Student: A tryptophan on one of the target's strands lies against the first of this minibinder's two helices. The target is the addiction module toxin RelE from Streptomycetaceae, and the binder has 68 residues.

The target sequence is: MTADRPWSIDFPERLNEVFAHLSPGERHAIYDALKLLADDPRAGAEEPVTGAELRRQLTAPAEDSGGRVTILYRIHDDETRLELIWFLAGP

The starting binder is: MTKKEVKEEFRRRLAEFIDQSHKETVELAEKTEGFSKKAKKKEIRKLQPQYVKKYSQIVAEFKEKYLQ

In silico complex, binder last:
């Protein structure tokens, strides 16, 4: 990362309820993914519809459930900020 | 539709999906207020498979529109 400052991560209150209902392993996998995104918000994340400015990051499989969580987020380059939007814990 | 229009509509549809999903999650949390913490978590978690499915459907629709 060139001349990096760490990206701040905005965790809006609307996510608290869904996050609280994930398994401990899923929460751990989210934290691991967020560490990577804070270092490089574009490292492996993709825009599901090109140029729509919504990105997604799939976590590693959770240790307890084996499930992955999709993190939906937006990059605010002008503020060096990631805005978390939603979590989707699949079957 | 232009590619710009597809992107803008995708954002609107996704915002609506997220707002509705959040509203449904809060409503269920309220309806389960008397449950144990464990039982409440289980009920709230049941919403997730349908949201994963709806999200995937929205993405597939707009990817197809974007390629046309």
């Amino acid at each position: 990362m060139t001349a990096d400052r760490p990206w701040s991560i905005d965790f809006p209150e609307r996510l608290n309820e869904v996050f609280a209902h994930l398994s401990p392993g899923e929460r751990h996998a989210i934290y691991d993914a967020l560490k990577l995104l804070a270092d490089d918000p574009r490292a492996g994340a993709e825009e599901p519809v090109t140029g729509a400015e919504l990105r997604r990051q799939l976590t590693a499989p959770a240790e307890d459930s084996g499930g992955r969580v999709t993190i939906l987020y937006r990059i605010h380059d002008d503020e060096t900020r990631l805005e978390l939007i939603w979590f989707l814990a699949g079957p | 539709m232009t590619k710009k229009e597809v992107k803008e509509e995708f954002r609107r549809r996704l915002a609506e999906f997220i707002d509705q999903s959040h509203k449904e999650t809060v409503e269920l949390a309220e309806k389960t207020e008397g449950f144990s913490k464990k039982a409440k978590k289980k009920e709230i978690r049941k919403l997730q498979p349908q949201y994963v499915k709806k999200y995937s459907q929205i993405v597939a629709e707009f990817k197809e529109k974007y390629l046309q």

How should I read the variants?

Tutor: Each round mutates the template, meaning the best binder so far, and is compared with it. All structures and outcomes are computed by a structure prediction model, with no experimental check.

Student: Binder Gln48, on the second helix, touches target Ala89 and hydrogen bonds to its backbone. What does Gln48 to Phe do?

Tutor: Predicted binding is much stronger, and this becomes the template. The hydrogen bond goes, but the ring keeps Ala89 and reaches target Val18, His21 and Leu22. Other contacts shift too, with binder Arg45 gaining a hydrogen bond to the His21 backbone. Covering this largely nonpolar patch probably outweighs the lost bond.

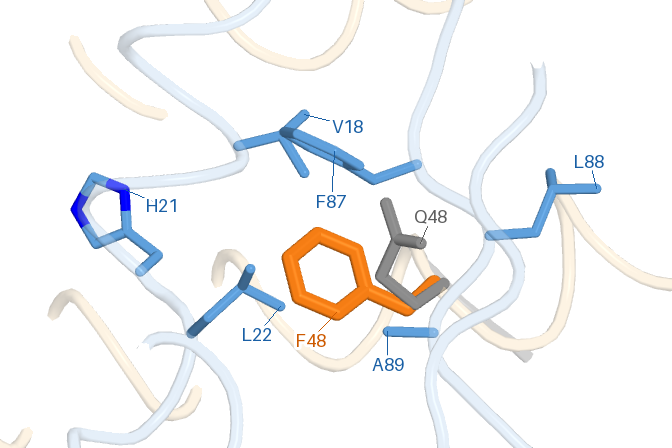
Gln48 to Phe, with the old side chain gray, the new one orange, and target Val18, His21, Leu22, Phe87, Leu88 and Ala89 blue. Only one of the repeated predictions is pictured each time, with dashes for its possible hydrogen bonds; the text follows the consensus of the predictions, so the two can differ.

Student: Binder Arg11 forms a salt bridge with target Glu53, while Lys40 grazes target Glu17 and His21. What about Arg11 to Glu with Lys40 to Arg?

Tutor: The ranking is about the same, so the template stays. Glu11 pairs with target Arg74, Arg40 remains peripheral, and binder Phe10 loses target Leu54. Trading one salt bridge for another may be an even exchange.

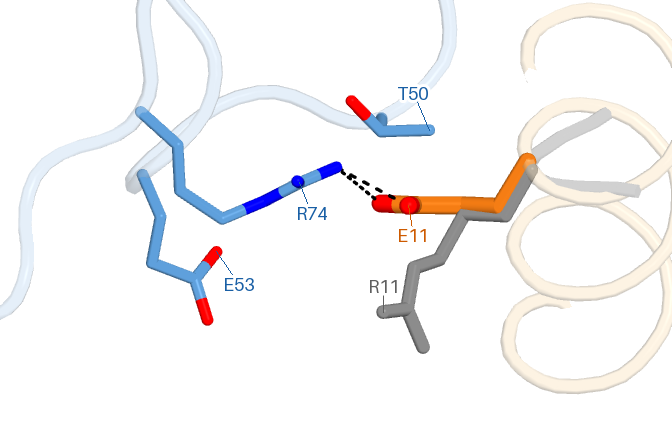
Arg11 to Glu, beside target Thr50, Glu53 and Arg74.

Student: Binder Tyr55 hydrogen bonds to target Glu47 and rests against it, Leu72 and Leu88. How does Tyr55 to Ser fare?

Tutor: It ranks far lower. The binder cannot be placed reliably, so its new contacts are unknown. Serine is presumably too short to cover the two leucines.

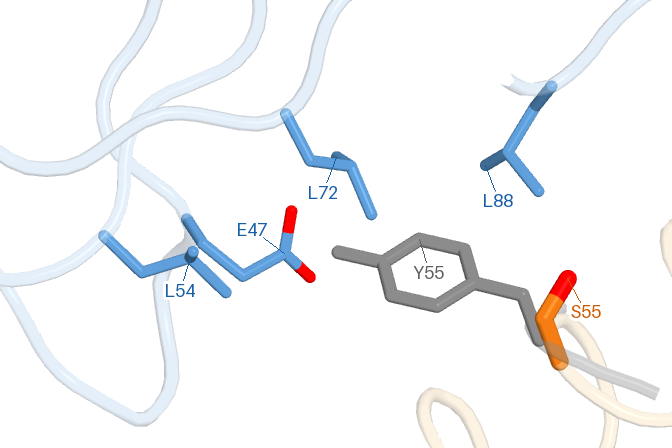
Tyr55 to Ser, laid onto the template's pose, with target Glu47, Leu54, Leu72 and Leu88.

Student: Besides its backbone bond, binder Arg45 has a salt bridge with target Glu26, and binder Phe62 touches target Val49. What follows from Arg45 to Lys with Phe62 to Tyr?

Tutor: Predicted affinity is much lower, and no trustworthy arrangement emerges. Lysine may not bridge both of arginine's partners, or the added hydroxyl may suit the valine poorly. This round cannot separate the two.

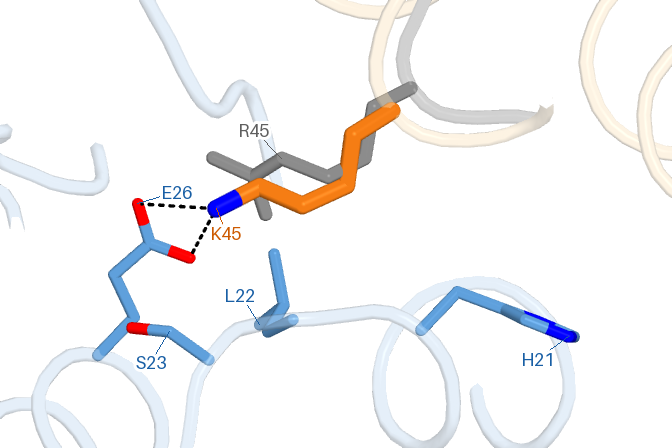
Arg45 to Lys, near target His21, Leu22, Ser23 and Glu26.

Student: Binder His22 meets target Arg14 and that tryptophan, Trp86. And His22 to Asn?

Tutor: Predicted binding is far weaker. Asn22 keeps only Trp86, and binder Leu14, Ile18 and Tyr51 lose target Leu54, Arg14 and Trp86, respectively. The histidine ring seems to help seat the surrounding interface.

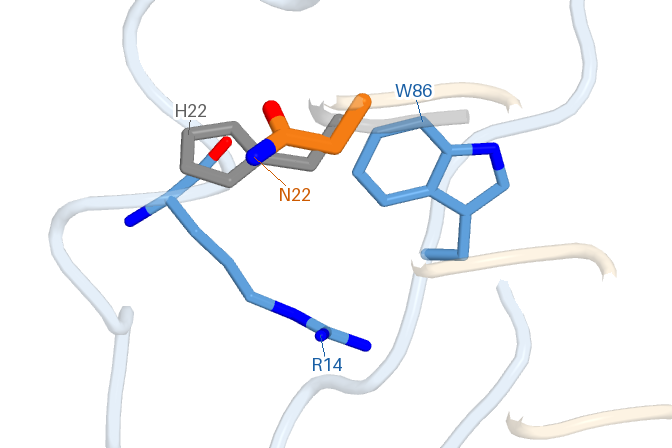
His22 to Asn, with target Arg14 and Trp86.

Student: Back at binder Tyr55, with its bond to target Glu47 and its leucine contacts, what does Tyr55 to Phe give?

Tutor: A much lower rank. The ring still covers target Leu72 and Leu88 and now meets Arg56, but Glu47 is lost, along with some packing elsewhere. Since only the hydroxyl is removed, its hydrogen bond probably matters.

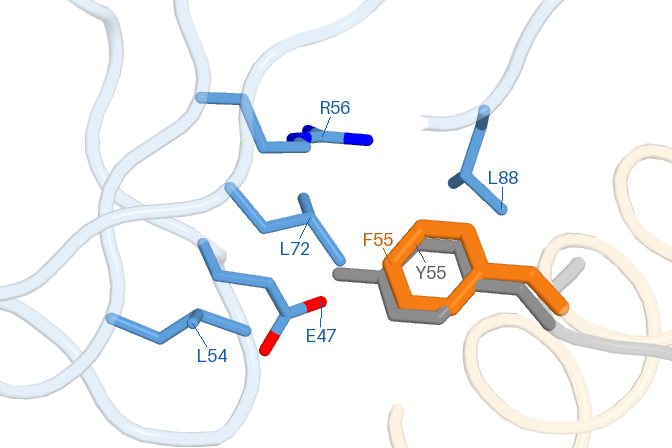
Tyr55 to Phe, among target Glu47, Leu54, Arg56, Leu72 and Leu88.

Student: On the first helix, binder Ile18 lies against target Arg14, Ile85 and Trp86. What about Ile18 to Val?

Tutor: Predicted affinity is higher, and the mutation joins the template. Val18 keeps Arg14 and Trp86 but gives up Ile85, while binder Leu67 gains target Val49. A smaller side chain might let the helices settle better, though the contacts offer no clear explanation.

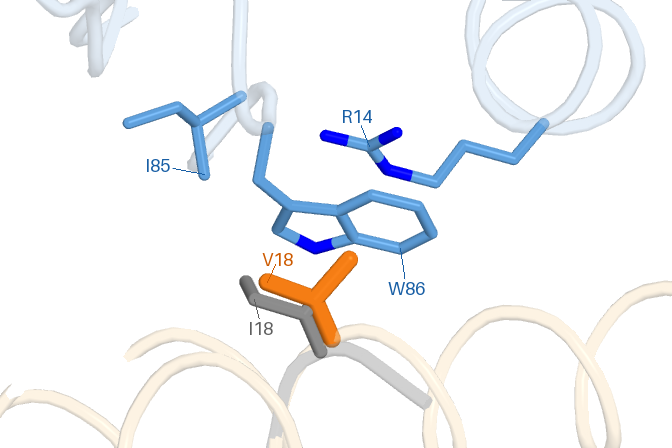
Ile18 to Val, beside target Arg14, Ile85 and Trp86.

Student: Binder Ser21 touches target Trp86, and Lys40 still skims target Glu17 and His21. How do Ser21 to Trp and Lys40 to Ile do together?

Tutor: They rank far lower, with the binder's placement uncertain. A bulky ring could crowd Trp86, but losing the lysine could also be responsible.

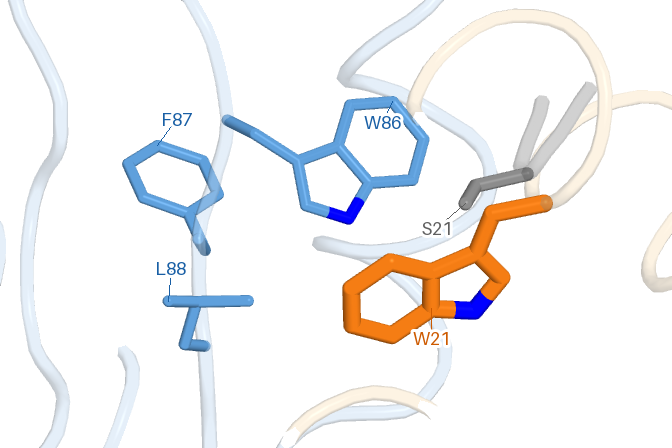
Ser21 to Trp, near target Trp86, Phe87 and Leu88.

Student: Binder Tyr51 also leans on target Trp86. What happens with Tyr51 to His?

Tutor: Predicted binding is essentially unchanged, and the template keeps tyrosine. His51 only brushes target Trp86 and Leu88, suggesting that close packing here contributes little.

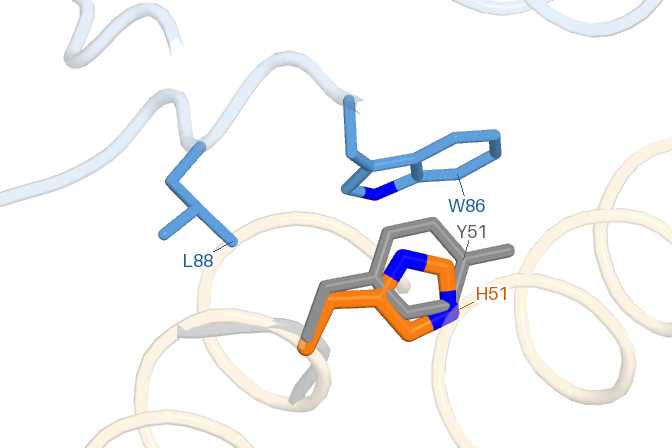
Tyr51 to His, with target Trp86 and Leu88.

Student: Binder Phe10 covers target Val49 and Thr50 in a loop, and Leu54 on a strand. And Phe10 to Val?

Tutor: Predicted affinity is far lower. Val10 reaches only Val49, while binder Lys7 and Leu67 lose their contacts with the loop. Valine probably lacks the reach to span this surface.

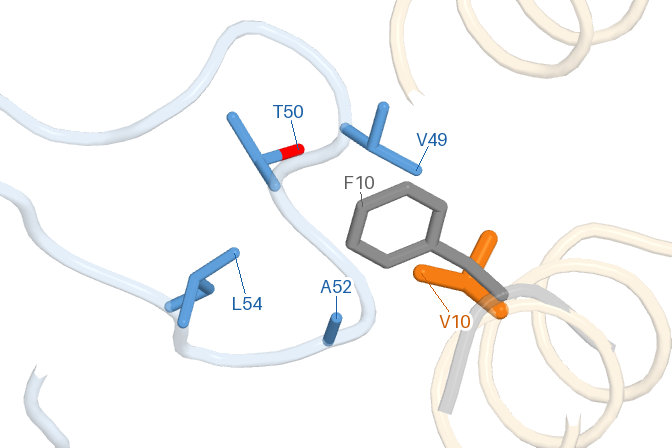
Phe10 to Val, beside target Val49, Thr50, Ala52 and Leu54.

Student: What about Lys40 to Leu alone, given the lysine's slight contact with target Glu17 and His21?

Tutor: That variant ranks much lower. Leu40 hardly reaches His21, and binder Ala29, Tyr51 and Leu67 lose target Glu17, Trp86 and Val49, respectively. The local contacts do not explain so large an effect. A positive charge near Glu17 may help, which would fit the paired rounds with arginine and isoleucine.

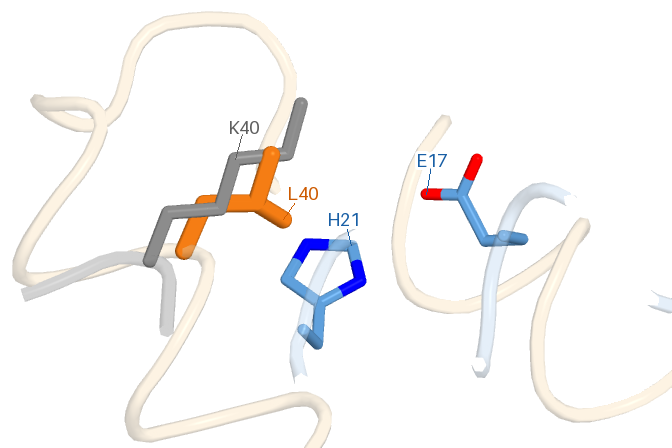
Lys40 to Leu, near target Glu17 and His21.

Student: Binder Arg45 links target Glu26 and the His21 backbone. What does Arg45 to Gly do?

Tutor: It makes predicted binding much weaker. Gly45 has no lasting contact with the target, and binder Arg11 now sits near the similarly charged target Arg74. Losing both polar links is the likely cause, and glycine may also loosen the helix.

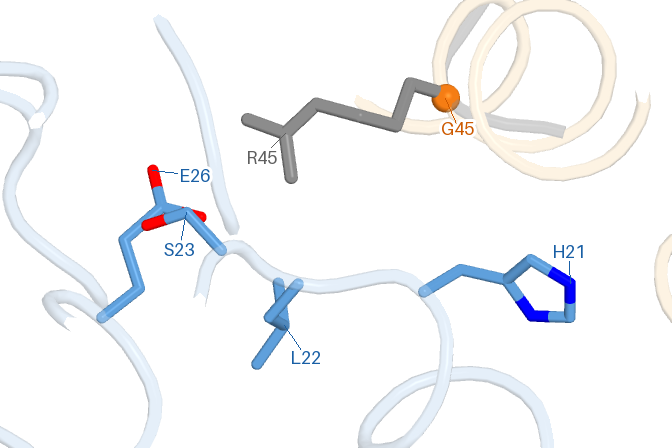
Arg45 to Gly, with target His21, Leu22, Ser23 and Glu26.

Student: Binder Lys41 rests on target His21, close to the positive charge of target Arg27. How does Lys41 to Leu compare?

Tutor: It ranks lower. Leu41 keeps His21 and removes the like-charge pairing, so the contacts do not account for the result.

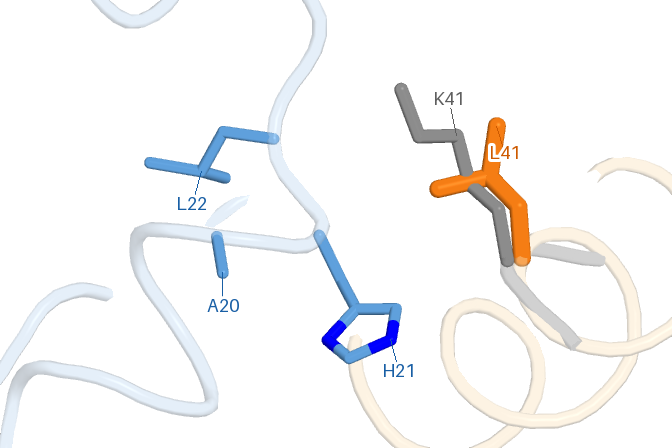
Lys41 to Leu, beside target Ala20, His21 and Leu22.

Student: Suppose Arg45 to Gly comes with Tyr55 to Ser. The arginine holds target His21 and Glu26, and the tyrosine holds target Glu47, Leu72 and Leu88.

Tutor: Predicted affinity is much lower, and the model finds no dependable pose. That agrees with each mutation alone, and probably reflects the removal of two anchors.

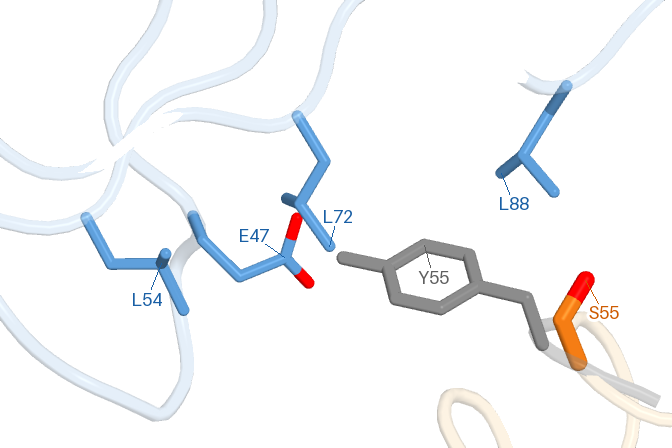
Tyr55 to Ser, with target Glu47, Leu54, Leu72 and Leu88.

Student: Binder Arg11 still pairs with target Glu53, and Phe62 touches target Val49. What about Arg11 to Glu with Phe62 to Met?

Tutor: The pair ranks higher, and both enter the template. Glu11 bridges to target Arg74, while Met62 only grazes Val49. Binder Val59 and Tyr66 gain target Pro48 and Val49, respectively, as binder Phe10 loses Leu54 and binder Leu67 loses Val49. Repacking along the loop may help. Glu11 also appears in the earlier pair that ranks about level, and neither mutation is tested alone, so neither gets the credit.

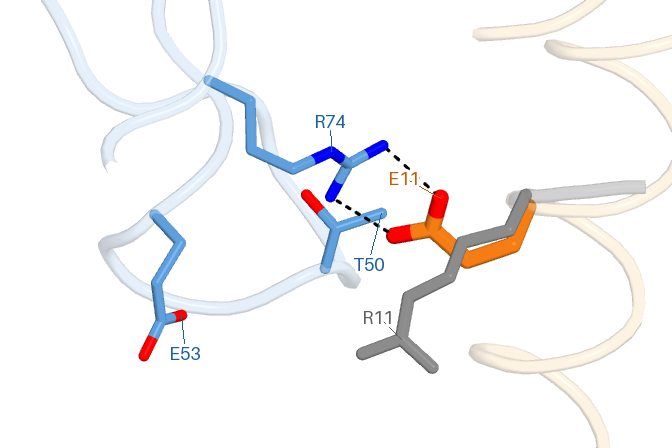
Arg11 to Glu, near target Thr50, Glu53 and Arg74.

Student: Binder Phe17 touches target Trp86, and Thr25 touches target Glu17. What comes of Phe17 to Asn with Thr25 to Ile?

Tutor: Predicted binding is weaker. Asn17 makes no stable contact, while Ile25 reaches both Glu17 and Trp86. Binder His22 and Val26 replace Ala29 against Glu17, and binder Phe48 loses target His21 and Leu22. Either the missing ring or a shift caused by isoleucine could be responsible.

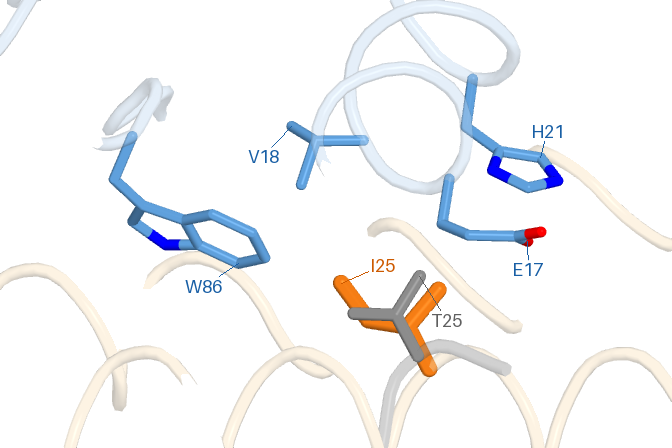
Thr25 to Ile, among target Glu17, Val18, His21 and Trp86.

Student: Which design ranks highest overall?

Tutor: The one carrying Gln48 to Phe, Ile18 to Val, Arg11 to Glu and Phe62 to Met. Its predicted binding is far stronger than the starting binder's, and its interface is modelled with confidence.

Its sequence is: MTKKEVKEEFERRLAEFVDQSHKETVELAEKTEGFSKKAKKKEIRKLFPQYVKKYSQIVAEMKEKYLQ

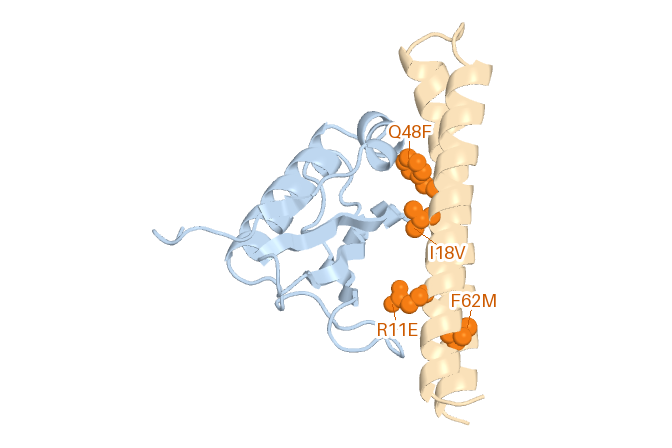
The final complex, with the target pale blue, the binder pale orange and the side chains that differ from the start as orange spheres.

Student: So what does this target want from a binder?

Tutor: On the binder's second helix, the predictions favor phenylalanine at 48 over target Val18, His21, Leu22 and Ala89. They favor arginine at 45 for target Glu26 and the His21 backbone, and tyrosine at 55, with its ring on target Leu72 and Leu88 and its hydroxyl available to Glu47.

On the first helix, they favor a large ring at 10 against the target's Val49 loop, with histidine at 22 and compact valine at 18 against target Arg14 and Trp86. Support for binder Glu11, Phe17, Ser21 and Met62 is less direct, because it comes only from paired mutations.

They disfavor shrinking binder positions 10, 22, 45 or 55, even by just the hydroxyl at 55, and replacing the lysines at 40 or 41 with leucine.